Substitutions in a nanobody designed against spore coat protein I

The target was spore coat protein I from Clostridium botulinum CFSAN001627, or possibly one domain of it: MDNNDIWVIDFDKCKYDYCALDISYCLRRLLRRDGTKWNVELTINFLNQYEKYNTLTIDDYKYILSYLAFPQKYWKISRDYYANISKCNKKAFMSLIEKAVVQHEDQLTFARKFTEYIEFKFGVKL

The starting binder was a 125-residue nanobody (VHH): EVQLVESGGGLVEAGGSLRLSCVASGLTSRILEMAWFRQVPGQEREFVSHINWRTGNTYYADSVKGRFTISRDNAKNAMYLQMNELKPDDTAVYYCAALTLTPDDDGDPDLETFWGQGTQVTVSS

Predicted structure:
Amino acid sequence: MDNNDIWVIDFDKCKYDYCALDISYCLRRLLRRDGTKWNVELTINFLNQYEKYNTLTIDDYKYILSYLAFPQKYWKISRDYYANISKCNKKAFMSLIEKAVVQHEDQLTFARKFTEYIEFKFGVKL
Amino acid sequence: EVQLVESGGGLVEAGGSLRLSCVASGLTSRILEMAWFRQVPGQEREFVSHINWRTGNTYYADSVKGRFTISRDNAKNAMYLQMNELKPDDTAVYYCAALTLTPDDDGDPDLETFWGQGTQVTVSS
């Protein structure tokens, strides 16, 4: 019952925040490309273009920030390692973790800068 | 680097109006957002309003919504704050602020905030 309640709440929130979810998904795919290095200017330019035609609220910006700051790649690597620990080449695994750490640092720098942008834009402290 | 100069402050009776101006100079092509903040001595700066420099989209603090109007003139690199129905609680030093995005030496985007010197607004009973 609790899981069903969680799913219903998450579905209703996703339905309410439909545009913020789609924006977040598109931006994450863009920012994960090696050539972008999680460049915060790409996100700001994208959102400025979107906002020429559609209004985004502070809650939309908070959602986008939270989604983009989530360390999904690090979580996936950790999950796959523990699911296959008896078959895993530990040296290959450490190489994958090192790559994920580097990408995570770019993601953290992005999140800090995007937070600064939102704080100025809406006059808040996050 | 961006330089900001405010003007238009003064003394006004409650219920009255004032119009603040802020003129930007320097690397104004890198401005993303401009905003008005205000500060009462001994308190932290309080957000008043912002305007997106590229789109013209605006946002207001709840305390001023409906009474204050932010606007811009990109040809003059100027931002304005029209303040109507002024209250004694609006008494403060008003600051113009600009948020810029410039590459650092490595080409990575760097956000920087520039502030004006402030202009006093005093609203009497």
């Amino acid at each position: 019952m609790d899981n069903n309640d969680i799913w219903v709440i998450d579905f209703d929130k996703c339905k309410y925040d439909y545009c913020a979810l789609d924006i977040s998904y598109c931006l994450r795919r863009l920012l994960r490309r090696d050539g972008t290095k999680w460049n915060v200017e790409l996100t700001i330019n994208f959102l400025n273009q979107y906002e020429k035609y559609n209004t985004l609220t502070i809650d939309d910006y908070k959602y986008i920030l939270s989604y983009l700051a989530f360390p999904q790649k690090y979580w996936k690597i950790s999950r796959d390692y523990y699911a296959n620990i008896s078959k895993c080449n530990k040296k290959a695994f450490m190489s994958l973790i090192e790559k994920a750490v580097v990408q995570h640092e770019d993601q953290l720098t992005f999140a800090r800068k995007f937070t600064e942008y939102i704080e100025f834009k809406f006059g808040v402290k996050l | 680097e961006v330089q900001l100069v405010e003007s238009g402050g003064g003394l006004v009776e409650a219920g009255g109006s004032l119009r603040l101006s802020c003129v930007a100079s320097g690397l104004t092509s890198r401005i993303l957002e401009m905003a008005w903040f205000r500060q009462v001595p001994g308190q932290e700066r309080e957000f008043v309003s912002h305007i997106n420099w590229r789109t013209g989209n605006t946002y207001y603090a709840d305390s001023v919504k409906g009474r204050f109007t932010i606007s811009r003139d990109n040809a003059k690199n100027a931002m304005y704050l029209q303040m109507n129905e002024l209250k004694p609680d609006d008494t403060a030093v008003y600051y113009c602020a600009a948020l810029t995005l410039t590459p650092d030496d490595d080409g990575d985007p760097d956000l920087e905030t520039f502030w004006g010197q402030g202009t006093q607004v005093t609203v009497s009973s």

The site was mostly helical. One stretch of the target contributed N39, V40, E41, I44, N45, N48 and E51, and another contributed K113, Y117, F120, K121, F122 and G123. The nanobody met them with its three CDR loops and a little framework. Numbering runs sequentially along each chain and follows no antibody scheme.

All structures and binding effects described here were computed, and none was measured. Each step made a substitution in the binder and was compared with the parent, meaning the best design up to that point.

The first step was Y59V in CDR2, where the tyrosine lay against target F122. It was computed to be unfavorable. Valine only grazed target K121 and no longer packed on F122, probably because it was too short to stand in for the ring.

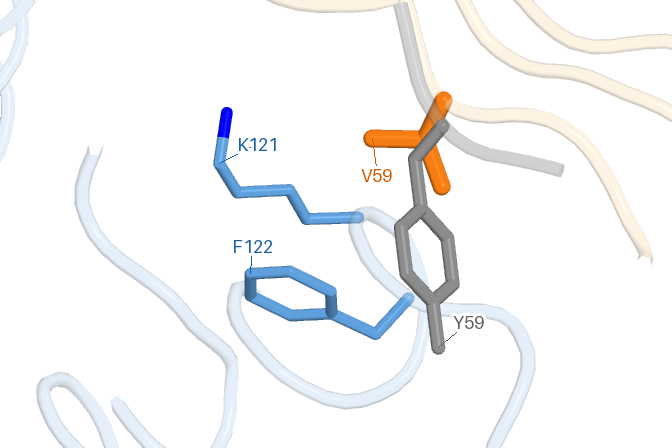
Y59V beside target K121 and F122, with the old side chain in gray, the new one in orange and target residues in blue. Here and below, any dashes link polar atoms that lie close in one sampled model; a bond that most other predictions lack is treated as absent in the text.

Next came N57E, also in CDR2, replacing an asparagine that hydrogen-bonded to the backbone of target E51. The change was predicted to be damaging. The bond disappeared and the new carboxylate sat near that of E51, so a useful polar contact had likely been traded for repulsion.

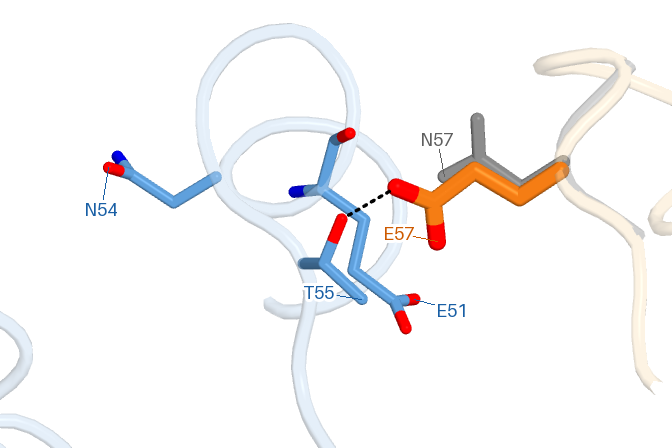
N57E with the target's E51, N54 and T55.

L99I altered a CDR3 leucine that rested on target Y117 and F120. This was predicted to be tolerated, with no real gain, and the parent stayed. Isoleucine kept F120 but not Y117, while binder E33 picked up packing against target K121. A hydrophobic side chain of the same size apparently served about as well.

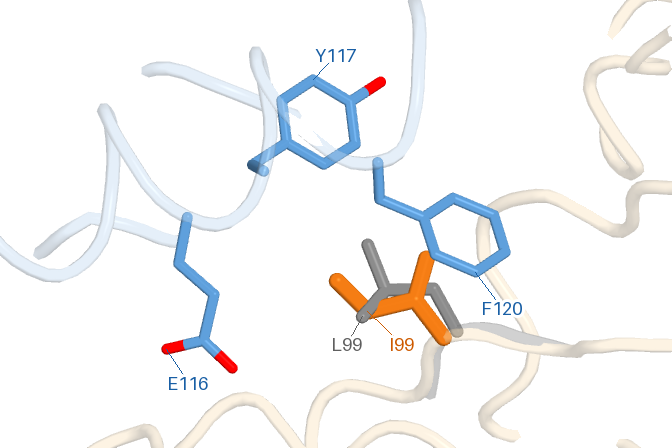
L99I with target E116, Y117 and F120.

L99P put proline in place of that same leucine on target Y117 and F120. It was computed to be strongly unfavorable, and the binder could not be placed on the target with confidence. Proline has less reach, lacks a backbone NH and restricts the chain, so it may have disturbed CDR3 as well as the packing.

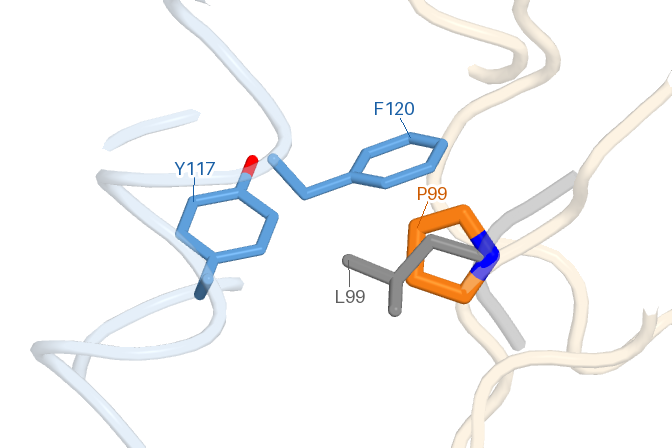
L99P with target Y117 and F120.

In CDR2, H50W replaced a histidine that packed on target K121 and hydrogen-bonded to its backbone. The substitution was predicted to be severely damaging. No reliable model of the complex emerged, leaving no contacts to inspect, but the larger indole plausibly could not fit where histidine made its bond.

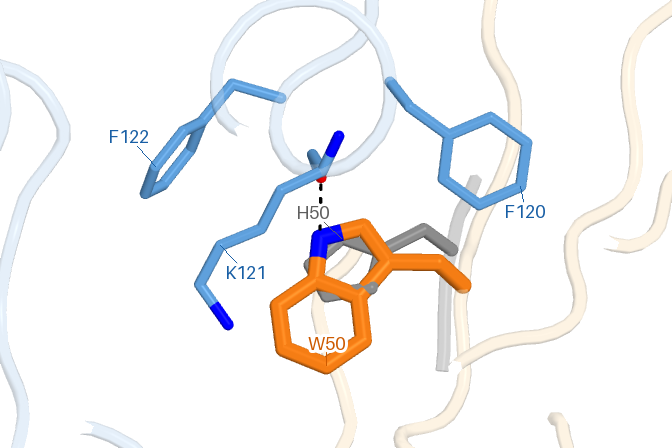
H50W with target F120, K121 and F122.

R54Y changed a CDR2 arginine that hydrogen-bonded to target N45. It was computed to be favorable and became the new parent. Tyrosine lay across target N48, Q49 and K52 and hydrogen-bonded to Q49. Elsewhere, binder R30 took up a hydrogen bond to target N45, and binder D108 formed a salt bridge with target K113. A ring with a polar tip likely suited this helix face, since it could cover long polar side chains and still bond to them.

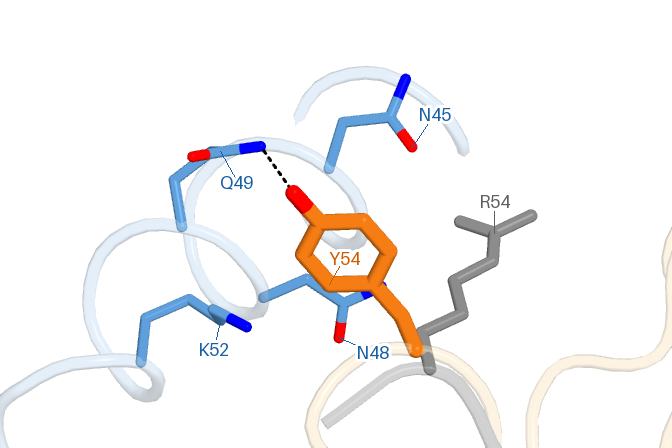
R54Y with target N45, N48, Q49 and K52.

On that parent, L111V shortened a CDR3 leucine that packed against target K113. The result was computed to be unfavorable. Valine touched target K113 and E116. Binder D110 gained a salt bridge with target R112 and packing on K113, while binder D108 lost its bridge to K113. The loop seemed to have shifted, though this mix of gains and losses did not clearly explain the decline.

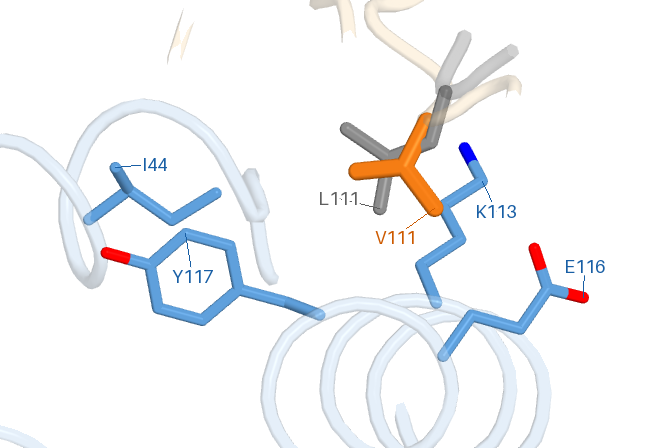
L111V with target I44, K113, E116 and Y117.

T102V involved a CDR3 threonine with no lasting contact with the target. The substitution was predicted to be advantageous and was carried forward alongside R54Y. Valine had no lasting contact either, but other contacts changed. Binder D104 replaced D108 as the salt-bridge partner of target K113, and binder D110 packed on K113 while coming near the like charge of target E116. Binder R30 lost its bond to target N45, and binder L32 left target Y117. Swapping a hydroxyl for a methyl may have changed how the loop settled, but the contacts gave no direct explanation.

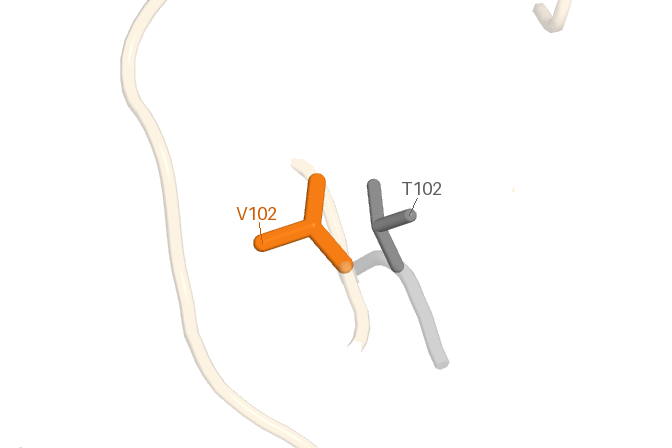
T102V, with no target residue near enough to be drawn.

Y54R then restored the original arginine, removing the tyrosine that covered target N48, Q49 and K52 and bonded to Q49. The reversal was predicted to be tolerated, scarcely differing from the parent, which kept its tyrosine. Arginine recovered the hydrogen bond to target N45. The earlier advantage of tyrosine therefore seemed to depend on the background, since with V102 present either way of engaging this helix did about equally well.

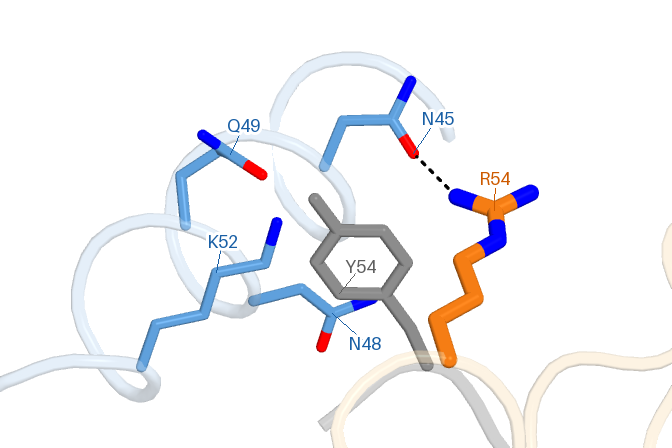
Y54R with target N45, N48, Q49 and K52.

L111V was repeated on the parent carrying V102, where the leucine now rested on target Y117. This time it was computed to be neutral, and leucine was retained. Valine only brushed target I44, K113, E116 and Y117. The cost of a shorter side chain apparently varied with the arrangement of CDR3, although valine helped in neither background.

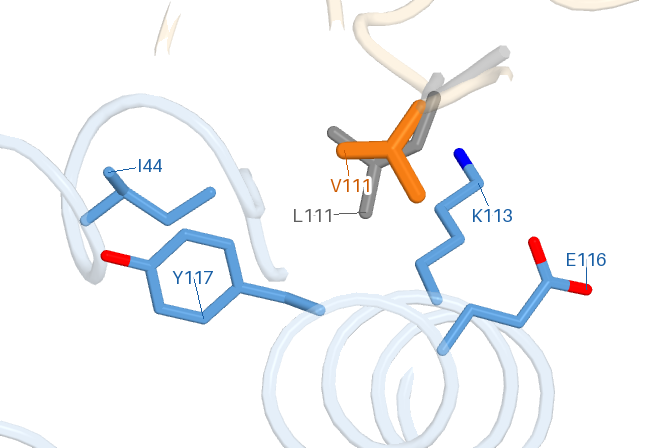
L111V in the V102 background, with target I44, K113, E116 and Y117.

L111Y put an aromatic ring in place of the leucine on target Y117. It was computed to be highly unfavorable. Tyrosine itself packed on target I44, K113, E116 and Y117 and hydrogen-bonded to the K113 backbone. However, binder D104 and D110 lost their contacts with target K113, and binder T113 came off target F120. The ring probably made room for itself by displacing the rest of CDR3, a reminder that one residue's contacts can come at its neighbors' expense.

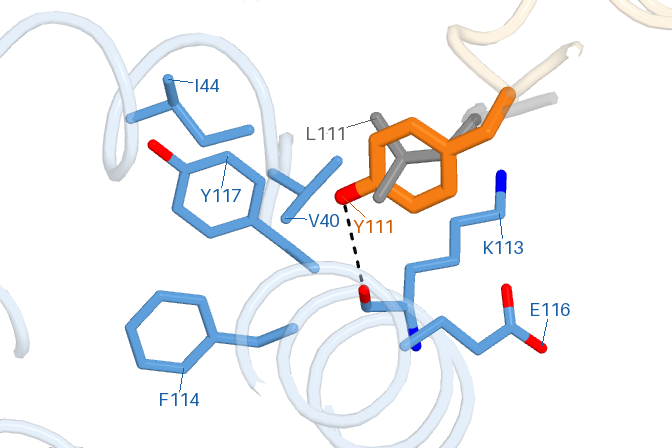
L111Y with target V40, I44, K113, F114, E116 and Y117.

At the base of CDR3, A97I enlarged an alanine that packed against target F120. The prediction was that this was very damaging. Isoleucine still touched F120, and binder L111 gained contact with target E116, but framework residue F47 of the binder lost target F122. The extra bulk likely kept F120 from settling as closely, shifting the adjoining end of the target helix.

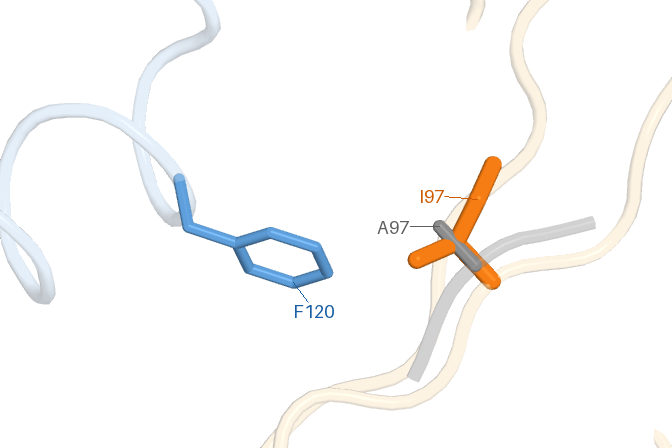
A97I with target F120.

M34Y replaced a CDR1 methionine that was only marginally in contact with target F120. It was predicted to be tolerated without benefit and was not kept. Tyrosine was just as peripheral. This position usually points into the core of a nanobody, which may be why the interface hardly responded.

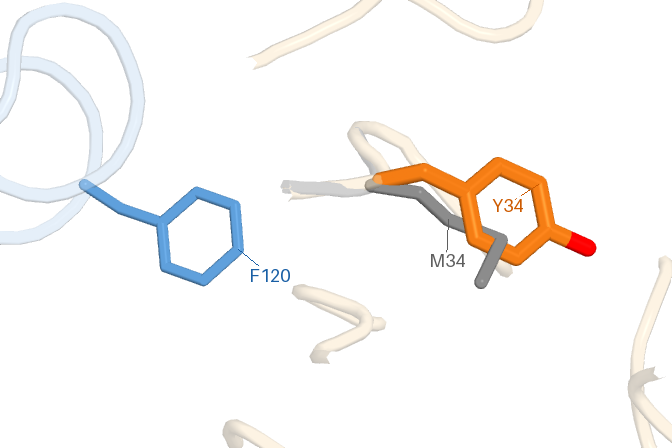
M34Y with target F120.

L111N exchanged the leucine on target Y117 for a polar residue of similar size. This was computed to be strongly unfavorable, and the model gave no trustworthy binding arrangement. An amide is costly to shield from water unless it finds hydrogen-bond partners. Together with the valine and tyrosine results, this suggested a position suited to a hydrophobic side chain of moderate size.

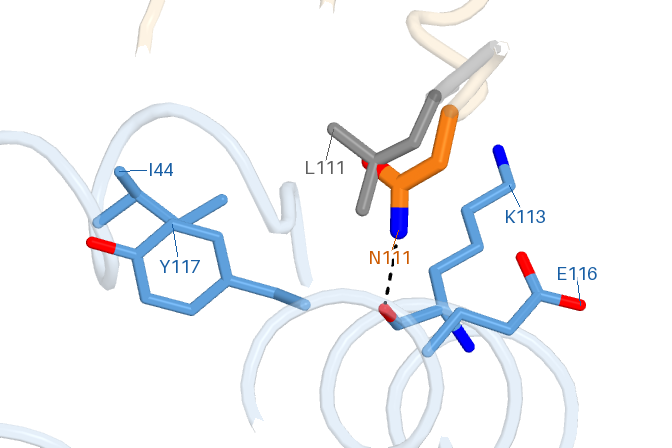
L111N with target I44, K113, E116 and Y117.

L99I was revisited on the current parent, whose leucine still lay on target Y117 and F120. Once more it was computed to be neutral, so leucine stayed. Isoleucine now touched target E116 as well as both rings, while binder L32 regained target Y117 and binder E33 packed on target K121. The added contacts brought no clear gain, consistent with the two isomers being nearly interchangeable here.

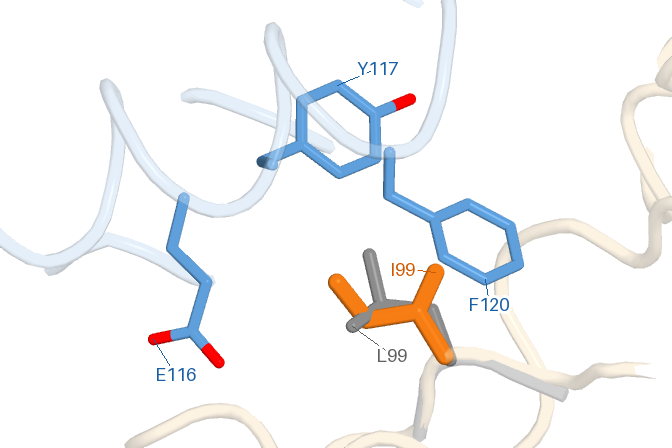
L99I in the V102 background, with target E116, Y117 and F120.

P109F replaced a CDR3 proline that packed on target N39 and E41 and made a backbone hydrogen bond to target K113. The change was predicted to be damaging. Phenylalanine kept E41 and the backbone bond but lost N39. Binder D108 and D110 formed salt bridges with target K113, with D110 giving up its packing there and moving away from target E116, which binder L111 now touched. Binder R30 lost its salt bridge with target E41. That loss, or the loss of proline's rigidity, may have outweighed the new charge pairs.

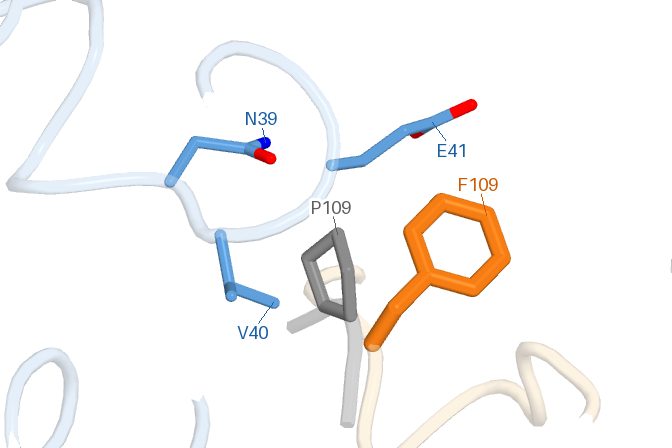
P109F with target N39, V40 and E41.

In CDR1, E33I removed a glutamate that packed on target Y117 and F120, hydrogen-bonded to Y117 and formed a salt bridge with target K121. It was predicted to be tolerated, about level with the parent, and was not adopted. Isoleucine packed on all three residues. Binder L32, F37 and L111 gained contacts with target Y117, F120 and E116, respectively, while binder F47 lost target F122. Hydrophobic packing apparently made up for the missing polar bonds.

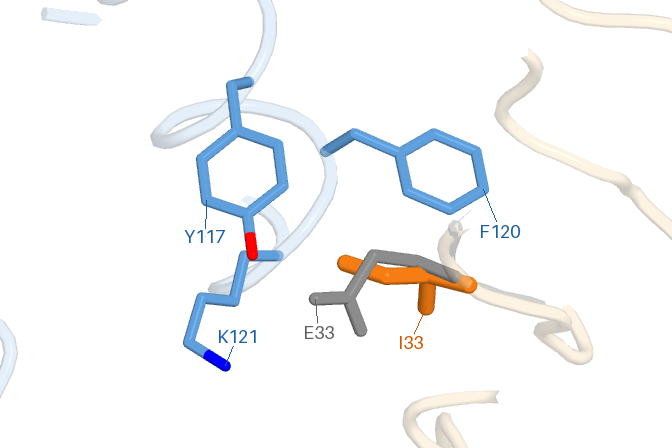
E33I with target Y117, F120 and K121.

E33L replaced the same glutamate, with its packing on target Y117 and F120 and its bonds to Y117 and K121. This substitution was computed to be favorable and was kept. Leucine packed on the same three residues and brought the same gains at binder L32, F37 and L111, but binder F47 stayed on target F122. Two aromatic rings and the aliphatic stem of a lysine make a reasonable setting for a nonpolar group. Since isoleucine only broke even, shape probably mattered too, with leucine's branch farther from the backbone allowing an easier fit.

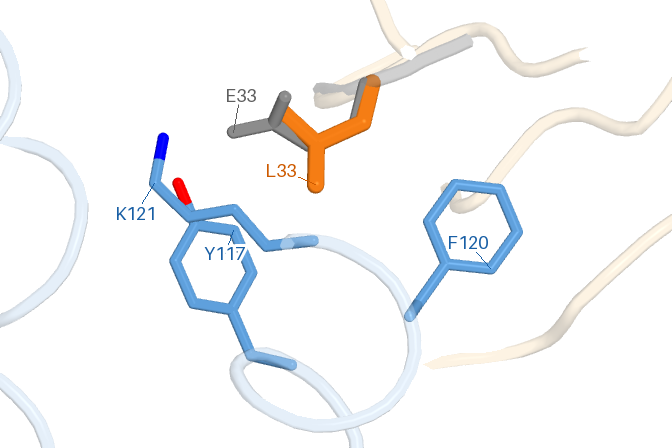
E33L with target Y117, F120 and K121.

The best design overall carried E33L, R54Y and T102V. It was predicted to be far better than the starting nanobody, with a confidently modelled interface, and its sequence was: EVQLVESGGGLVEAGGSLRLSCVASGLTSRILLMAWFRQVPGQEREFVSHINWYTGNTYYADSVKGRFTISRDNAKNAMYLQMNELKPDDTAVYYCAALTLVPDDDGDPDLETFWGQGTQVTVSS

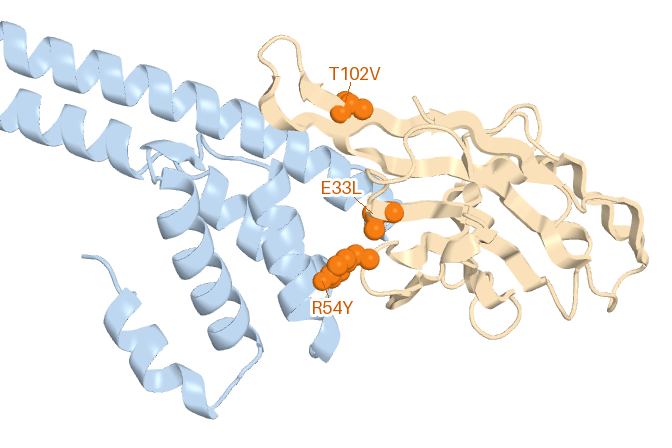
The whole final complex, with the target in pale blue, the binder in pale orange and the side chains that differ from the start as orange spheres.

Taken together, the predictions favored close hydrophobic packing around target Y117, F120, K121 and F122. On the binder, that meant leucine at 33, leucine or isoleucine at 99, a small alanine at 97 and a moderately sized aliphatic residue, most reliably leucine, at 111. Binder F37 and F47 lay against target F120 and F122, respectively, and Y59 supplied another ring for F122.

Around that patch, the predictions favored binder H50 and N57 for hydrogen bonds to the backbone of target K121 and E51. Tyrosine at binder 54 suited target N48, Q49 and K52, though arginine matched it once V102 was present. In CDR3, proline at 109 and valine at 102 were preferred, the latter apparently acting indirectly. The best model also paired binder R30, D104 and D110 with target E41, K113 and R112, respectively, although none of those binder residues was substituted to test its contribution.

The changes to avoid, as far as the predictions went, were extra bulk at binder 50, 97, 109 or 111, a polar amide at 111, proline at 99, a short side chain at 59, and a negative charge at 57 beside target E51.